Student: Which surface of the target does this nanobody cover?

Tutor: It covers a helical stretch and the neighbouring loops of a bacterial SRPBCC family protein, where exposed hydrophobic side chains lie beside charged ones. All structures and outcomes here are computed predictions, plausible but unconfirmed by measurement.

Student: The target sequence is: MLAVTSKVKVPGLTGQDVSDFMMSCTDEQYRQWWPGTHLRLHVLNGATGGEGDVMVMDEFVGRRRLRLRGVVEAFEPGRRIVWRFHKIVPLPARLSLVFSPTQDGVCVQHTVTAGWPGIGRVLDPLLRLYFTAEFTADLDDHVRIELPLLRNYLRDRPKPETHD

The starting nanobody, numbered sequentially rather than by an antibody scheme, is: QVQLQESGGGLVQAGGSLRLSCAASAAVLPMGYSGWYRQAPGKERAAAAAATSRGNTNAADSVKGRFTISRDNAKNTVYLQMNSLKPEDTAVYYCAALFYRLSPFLYWGQGTQVTVSS

Computed backbone of the complex, before any changes:
């Protein structure tokens, strides 16, 4: 099983701010968060706001367009979200966000895991053909850009009806 | 303190071209994410094109194929080449950038006016 982890500190946000937005945003808000890179993020059919929801996740990471459907495997508001990406054959993967409070904001730990536990680890060399050094670096860079952009979207954008 | 300075705006006829430049005042730290945003009269600021230090670029659908973002890392400068300009491209264009290891804040320039006449 392979894992790629990035940690990013984001002043001015809480884990609740991040988890609430990700679970409730529209595709338009997702695109406004990171224009040109974020395409779609929404819950499919019968949204419950948590575990068991199926979400569409559609974005560029580096040059790769990732069109994914993920089941919310775990949801602890403000603390942790885990998506399991079913039916990505031969590449089973999970995305985990873990939020830890800091003095002035939140530390977001973004982890992508791929592969099978136990005897299935014999396939890990094949997973490295997909998780190249370039893709791994693009993924880390992606996270380091998107979280400051989320802060900008949620805290710093001008309000529509105020004087500038 | 890092400042971003845009240049290259102006008045141009439809079908014409302009090249915008954005230079960071403090070139000690490398520019990470950088992008061009625009705000037309009566509209919200929207992204036009962006680039990462790793060379990944994107552009809004409305300008794709006409606008090209590029970077000169030695000069810590980002450019927007705007071709086949249309009246609807008329806006104030803002440079924005992240500077890794300096701050997790997005820095903004003052803006430069682009006016496309028919």
């Amino acid at each position: 099983m392979l894992a790629v982890t990035s940690k990013v500190k984001v002043p001015g946000l809480t884990g609740q701010d991040v988890s609430d937005f990700m679970m409730s945003c529209t595709d338009e808000q997702y695109r406004q968060w990171w224009p040109g890179t974020h395409l779609r993020l929404h819950v499919l059919n019968g949204a419950t706001g948590g575990e068991g929801d199926v979400m569409v996740m559609d974005e560029f990471v580096g040059r790769r367009r990732l069109r994914l459907r993920g089941v919310v495997e775990a949801f602890e508001p403000g603390r942790r979200i885990v998506w399991r990406f079913h039916k990505i054959v031969p590449l089973p993967a999970r995305l985990s966000l873990v939020f830890s409070p800091t003095q002035d904001g939140v530390c977001v730990q973004h982890t992508v895991t791929a592969g099978w536990p136990g005897i299935g680890r014999v396939l890990d060399p094949l997973l490295r053909l997909y998780f190249t050094a370039e893709f791994t670096a693009d993924l880390d860079d992606h996270v380091r850009i998107e979280l400051p952009l989320l802060r900008n979207y949620l805290r710093d954008r001008p309000k529509p009806e105020t004087h500038d | 303190q890092v400042q971003l300075q845009e240049s290259g705006g102006g008045l141009v006829q439809a079908g014409g071209s302009l090249r915008l430049s954005c230079a960071a005042s403090a070139a000690v730290l490398p520019m990470g994410y950088s992008g061009w945003y625009r705000q037309a009269p009566g509209k919200e600021r929207a992204a036009a094109a962006a680039a990462t230090s790793r060379g990944n670029t994107n552009a809004a659908d409305s300008v794709k194929g006409r606008f090209t973002i590029s970077r000169d890392n030695a000069k810590n400068t980002v450019y927007l080449q705007m071709n086949s300009l249309k009246p609807e491209d008329t806006a104030v264009y803002y440079c924005a950038a992240l500077f890794y290891r300096l701050s997790p804040f997005l820095y903004w320039g003052q803006g430069t006016q682009v006016t496309v006449s028919s």

What happens with the binder mutations Y33→G and P104→L?

Tutor: Y33 in CDR1 rests on target I145 and L149, while P104 in CDR3 touches target P11. Predicted binding is much weaker, and no reliable pose emerges. Glycine probably leaves the hydrophobic patch uncovered, though the two mutations cannot be judged separately.

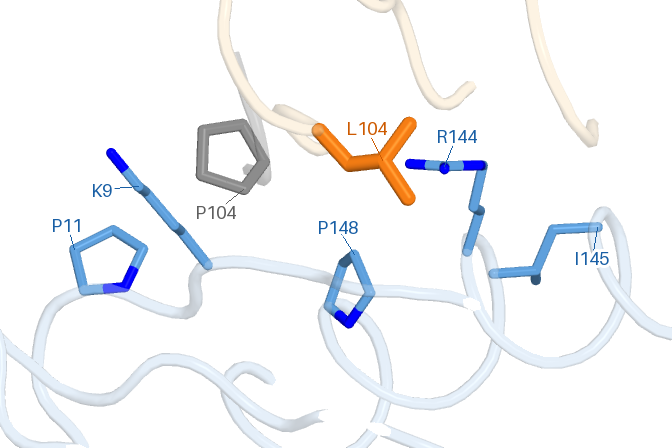
P104→L is overlaid on the earlier pose near target P11 and P148, with the old side chain gray, the new one orange and target residues blue. Only one of the repeated predictions is pictured each time, with dashes for its possible hydrogen bonds; the discussion ignores those that don't recur across predictions.

Student: What about Y33→L alone?

Tutor: This replaces the ring on target I145 and L149 with a branched hydrophobic group. The design is predicted to bind far more weakly than the start, with no clear placement. Hydrophobicity alone seems insufficient, so tyrosine's shape, reach or hydroxyl may matter.

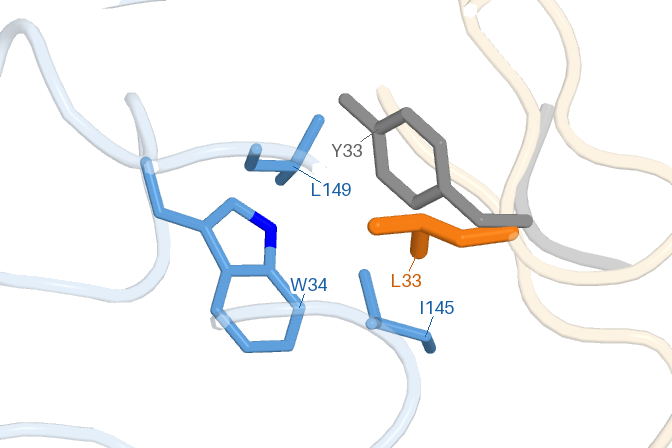
Y33→L is overlaid on the earlier pose beside target W34, I145 and L149.

Student: And N56→L?

Tutor: N56 in CDR2 lies against G62 in a target loop. Predicted binding is essentially unchanged, so the start remains the best design so far. Leucine touches target R63 as well as G62, but the added contact apparently brings little.

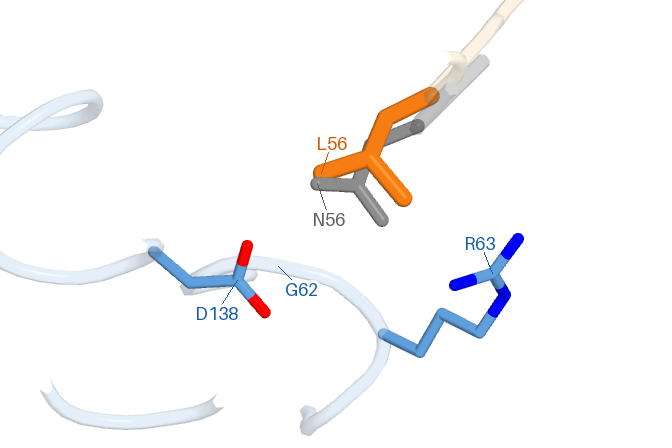
N56→L is shown with target G62, R63 and D138.

Student: How do Y33→F, N58→D, L98→F and Y100→H fare together?

Tutor: Y33 covers target I145 and L149, and N58 in CDR2 touches target G36 and hydrogen bonds to T37. In CDR3, L98 meets target I145 and P148, while Y100 leans on target I145 and hydrogen bonds to D141. Predicted binding weakens greatly, and the pose is uncertain. Reshaping so much around target I145 may spoil the fit, but no single mutation can be blamed.

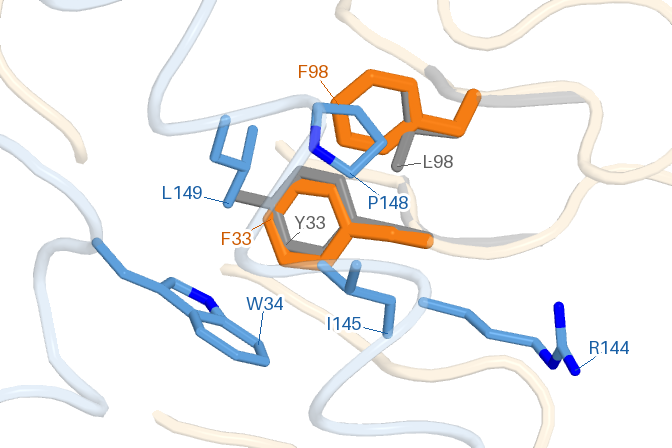
Y33→F and L98→F are overlaid on the earlier pose near target I145, P148 and L149.

Student: What do R54→D and F105→N do?

Tutor: R54 in CDR2 lies along target A137, D138 and D141, forming a salt bridge with D138. F105 in CDR3 touches target P11 and R151. The pair gives much weaker predicted binding and no dependable pose. Aspartate would plausibly be repelled by that acidic patch, although this design does not isolate it.

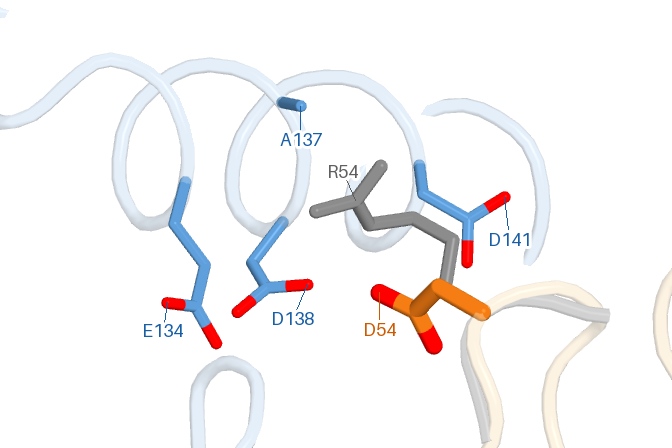
R54→D is overlaid on the earlier pose among target E134, A137, D138 and D141.

Student: Suppose Y33→I is paired with N56→L?

Tutor: The tyrosine sits on target I145 and L149, and the asparagine on target G62. Binding is expected to be far weaker, and the new contacts cannot be assigned. Since N56→L is neutral alone, the likely cause is isoleucine, a poor substitute for a long, flat side chain.

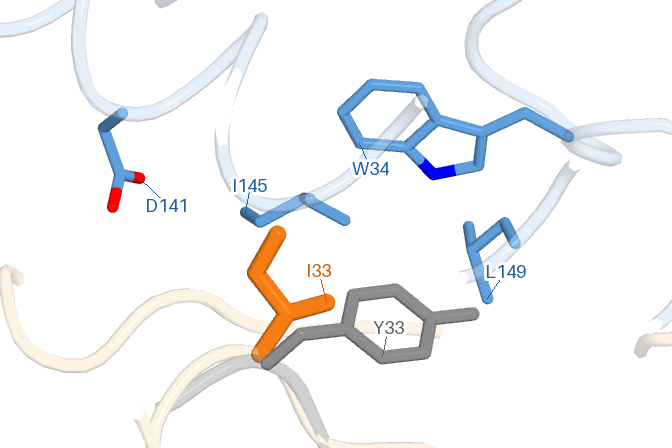
Y33→I is overlaid on the earlier pose near target W34, I145 and L149.

Student: How about P104→F with L106→F?

Tutor: P104 touches target P11, and L106, also in CDR3, rests against target L149 and N152. Predicted binding is much weaker. F104 keeps target P11 and adds P148, while F106 meets target P148 and L149 but loses N152. These contacts hardly explain so large a drop; perhaps the bulky rings or the loss of proline's stiffness distort the loop.

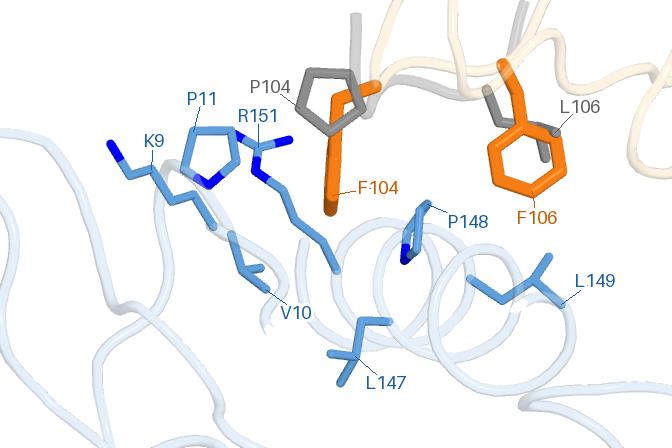
P104→F and L106→F are shown with target P11, P148 and L149.

Student: What comes of Y33→G, N56→L, N58→M and F105→Y?

Tutor: Y33 contacts target I145 and L149, the asparagines meet the target loops at G62, G36 and T37, and F105 touches target P11 and R151. Modelled binding is far weaker, without a trustworthy pose. Losing Y33 may be enough, though methionine also cannot replace the polar amide of N58.

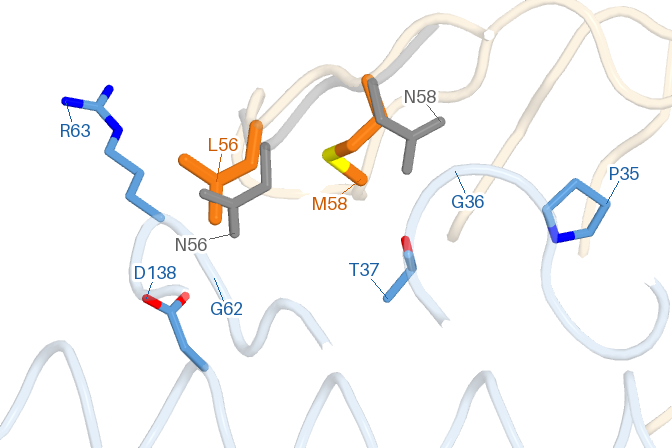
N58→M and N56→L are overlaid on the earlier pose near target G36, T37 and G62.

Student: And Y33→Q with F105→W?

Tutor: The original rings lie on target I145 and L149, and on target P11 and R151, respectively. Again predicted binding is much weaker and the placement unclear. Polar glutamine probably suits the hydrophobic patch poorly, while tryptophan's share is unknown.

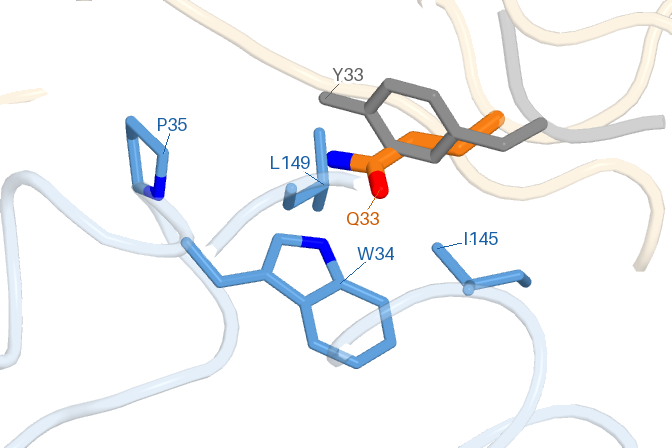
Y33→Q is shown with target W34, P35, I145 and L149.

Student: What does N56→Q do by itself?

Tutor: It lengthens the side chain that touches target G62. Predicted binding stays about level, and the mutation is not kept. Glutamine hydrogen bonds to target T37 instead, which may merely replace bonds to water. Like the leucine result, this suggests a tolerant position.

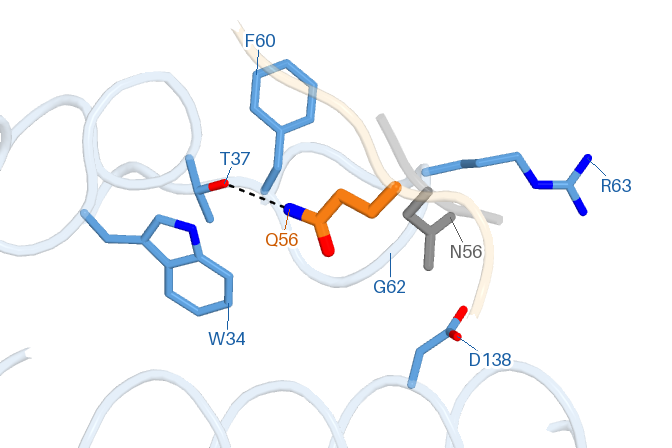
N56→Q is shown with target T37, G62 and R63.

Student: What about P104→R?

Tutor: The proline rests on target P11, and replacing it makes predicted binding weaker. Arginine retains that contact and reaches target K9. Bringing positive charges together may cost something, as may freeing a backbone that proline restrains. The latter would also fit the leucine and phenylalanine designs.

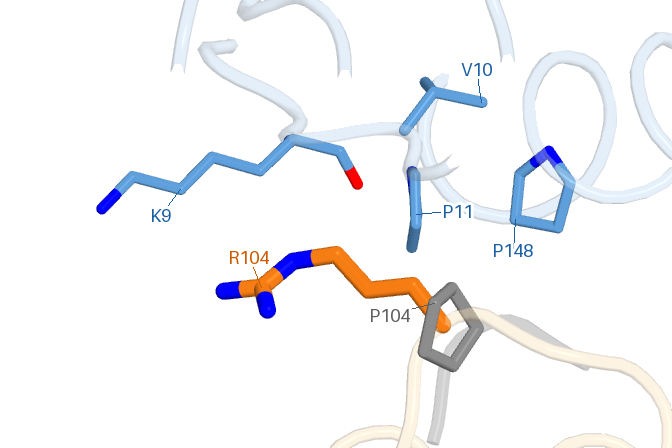
P104→R is shown with target K9, V10, P11 and P148.

Student: How does a design with R54→D, Y100→D, F105→D and L106→Y compare?

Tutor: R54 pairs with target D138, Y100 bonds to target D141, F105 touches target P11 and R151, and L106 meets target L149 and N152. Far weaker binding is predicted, with no settled pose. So much added negative charge may be unwelcome near an acidic helix, but the individual effects are unresolved.

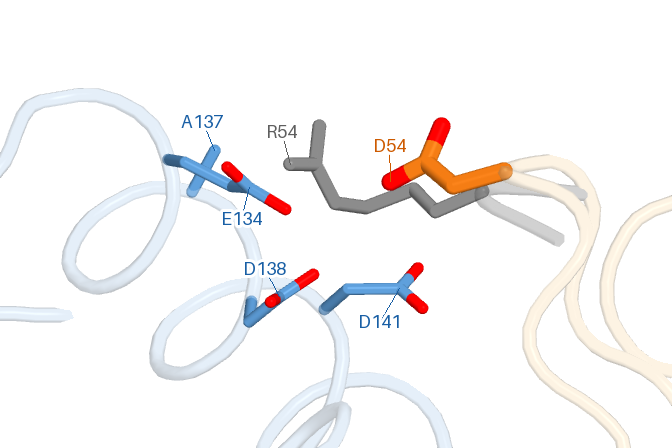
R54→D is overlaid on the earlier pose beside target E134, D138 and D141.

Student: And T52→Y, Y100→K, F105→Y and L106→H?

Tutor: T52 in CDR2 and Y100 both touch target I145, while F105 and L106 cover target P11, L149, R151 and N152. Predicted binding is much weaker, so the start is still the best design so far. Without a reliable pose, crowding at binder position 52 and lost hydrophobic packing at 106 are only guesses.

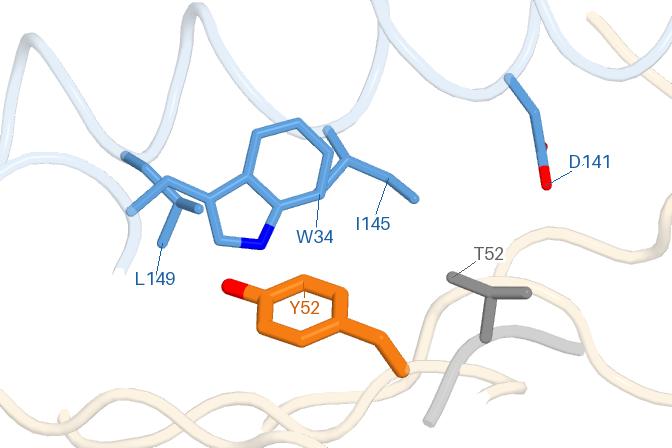
T52→Y is shown with target W34, D141, I145 and L149.

Student: What happens with G32→L and N56→P?

Tutor: G32 in CDR1 has no lasting contact with the target, and N56 touches target G62. Predicted binding is stronger, making this the best design so far, and both mutations carry forward. L32 lies against target D141, R144 and I145, and P56 meets target R63. Binder R54 also trades its packing against target D141 for a salt bridge. Leucine plausibly fills unused space over the helix, though proline may help by stiffening CDR2.

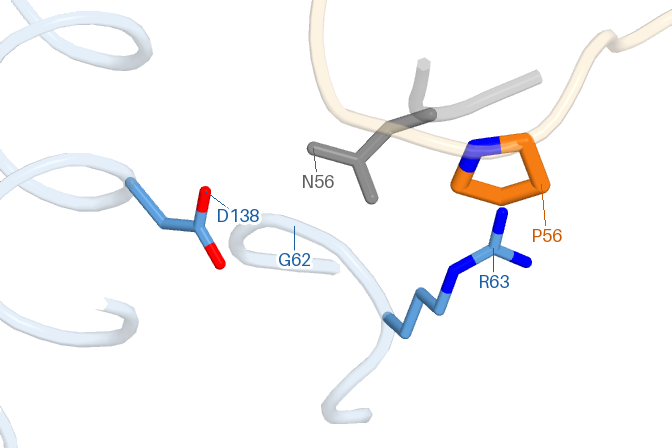
N56→P is shown with target G62, R63 and D138.

Student: On that background, what does F105→N do?

Tutor: It removes the ring touching target P11 and R151. The design is predicted to bind more strongly and becomes the best design so far. N105 makes no persistent contact, and binder P104 leaves target P11. However, framework R45 of the binder gains a hydrogen bond to the backbone of target D156, and binder Y100 now presses against target D141. Shedding the ring may let the nanobody settle differently. This also points to R54→D as the problem in their earlier pairing, although the background differs.

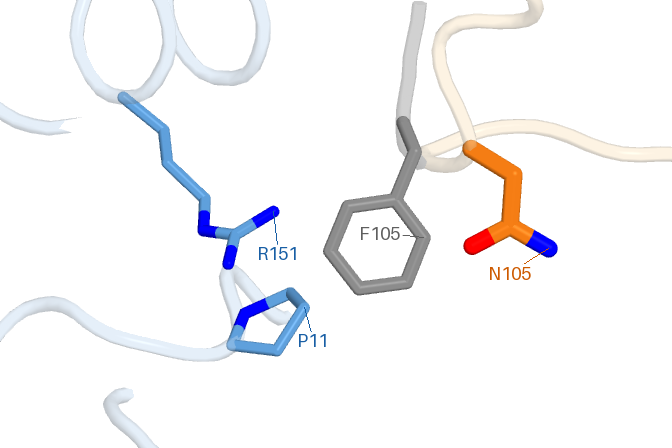
F105→N is shown with target P11 and R151.

Student: What if N58→W, L98→V, F99→L and Y100→D are added?

Tutor: At this stage N58 touches target G36 and hydrogen bonds to the backbone of P35. L98 sits on target I145 and P148, F99 in CDR3 has no stable contact, and Y100 packs against and bonds to target D141. Predicted binding is stronger, and all four are kept.

W58 lies on target P35 and G36, V98 retains target I145, L99 only grazes target R144, and D100 forms a salt bridge with that arginine. Binder T52 shifts from target I145 to W34. Binder R54 gains target R63 and E134 but loses its bridge to D141, and binder R45 loses its hydrogen bond. The new charge pair and tryptophan's broad face are plausible contributors, but neither is isolated. Y100→D also appears in a design with far weaker predicted binding, so a group's outcome need not describe each member.

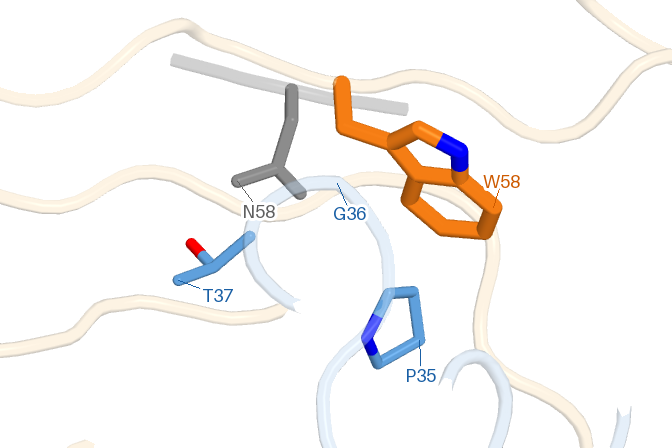
N58→W is shown with target P35, G36 and T37.

Student: Which design is best overall?

Tutor: The one carrying G32→L, N56→P, N58→W, L98→V, F99→L, Y100→D and F105→N. Its predicted binding is much stronger than the start's, and its interface is modelled with confidence.

Its sequence is: QVQLQESGGGLVQAGGSLRLSCAASAAVLPMLYSGWYRQAPGKERAAAAAATSRGPTWAADSVKGRFTISRDNAKNTVYLQMNSLKPEDTAVYYCAAVLDRLSPNLYWGQGTQVTVSS

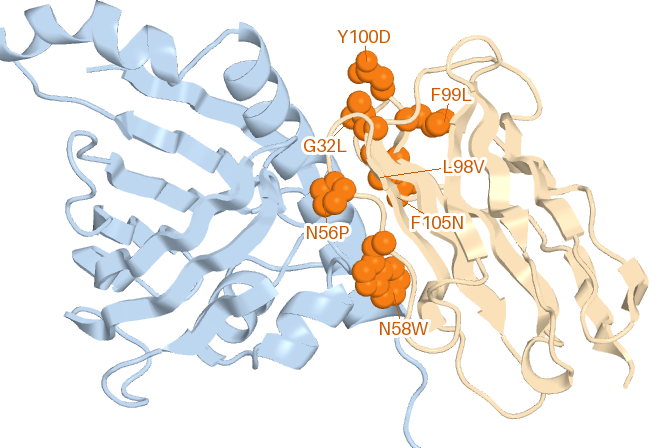
The whole final complex shows the target in pale blue and the binder in pale orange, with side chains that differ from the start as orange spheres.

Student: So what does this target want from a binder?

Tutor: The predictions favor hydrophobic cover over target I145, P148 and L149, supplied by binder L32, Y33, V98, P104 and L106. Single mutations support keeping tyrosine at 33 and proline at 104. Beside that patch, they favor matched charges, with binder R54 facing target D138 and binder D100 facing target R144, which also bonds to the backbone of binder L102. The target loops accommodate a small T52 against target W34, an aromatic W58 over target P35 and G36, and P56 against target F60, though that binder position tolerates several side chains.

They argue against replacing binder Y33 or P104 and, less directly, against an acid at 54 or a ring at 106. At 105 they prefer small, polar asparagine to phenylalanine, even though only the ring stays in contact with the target.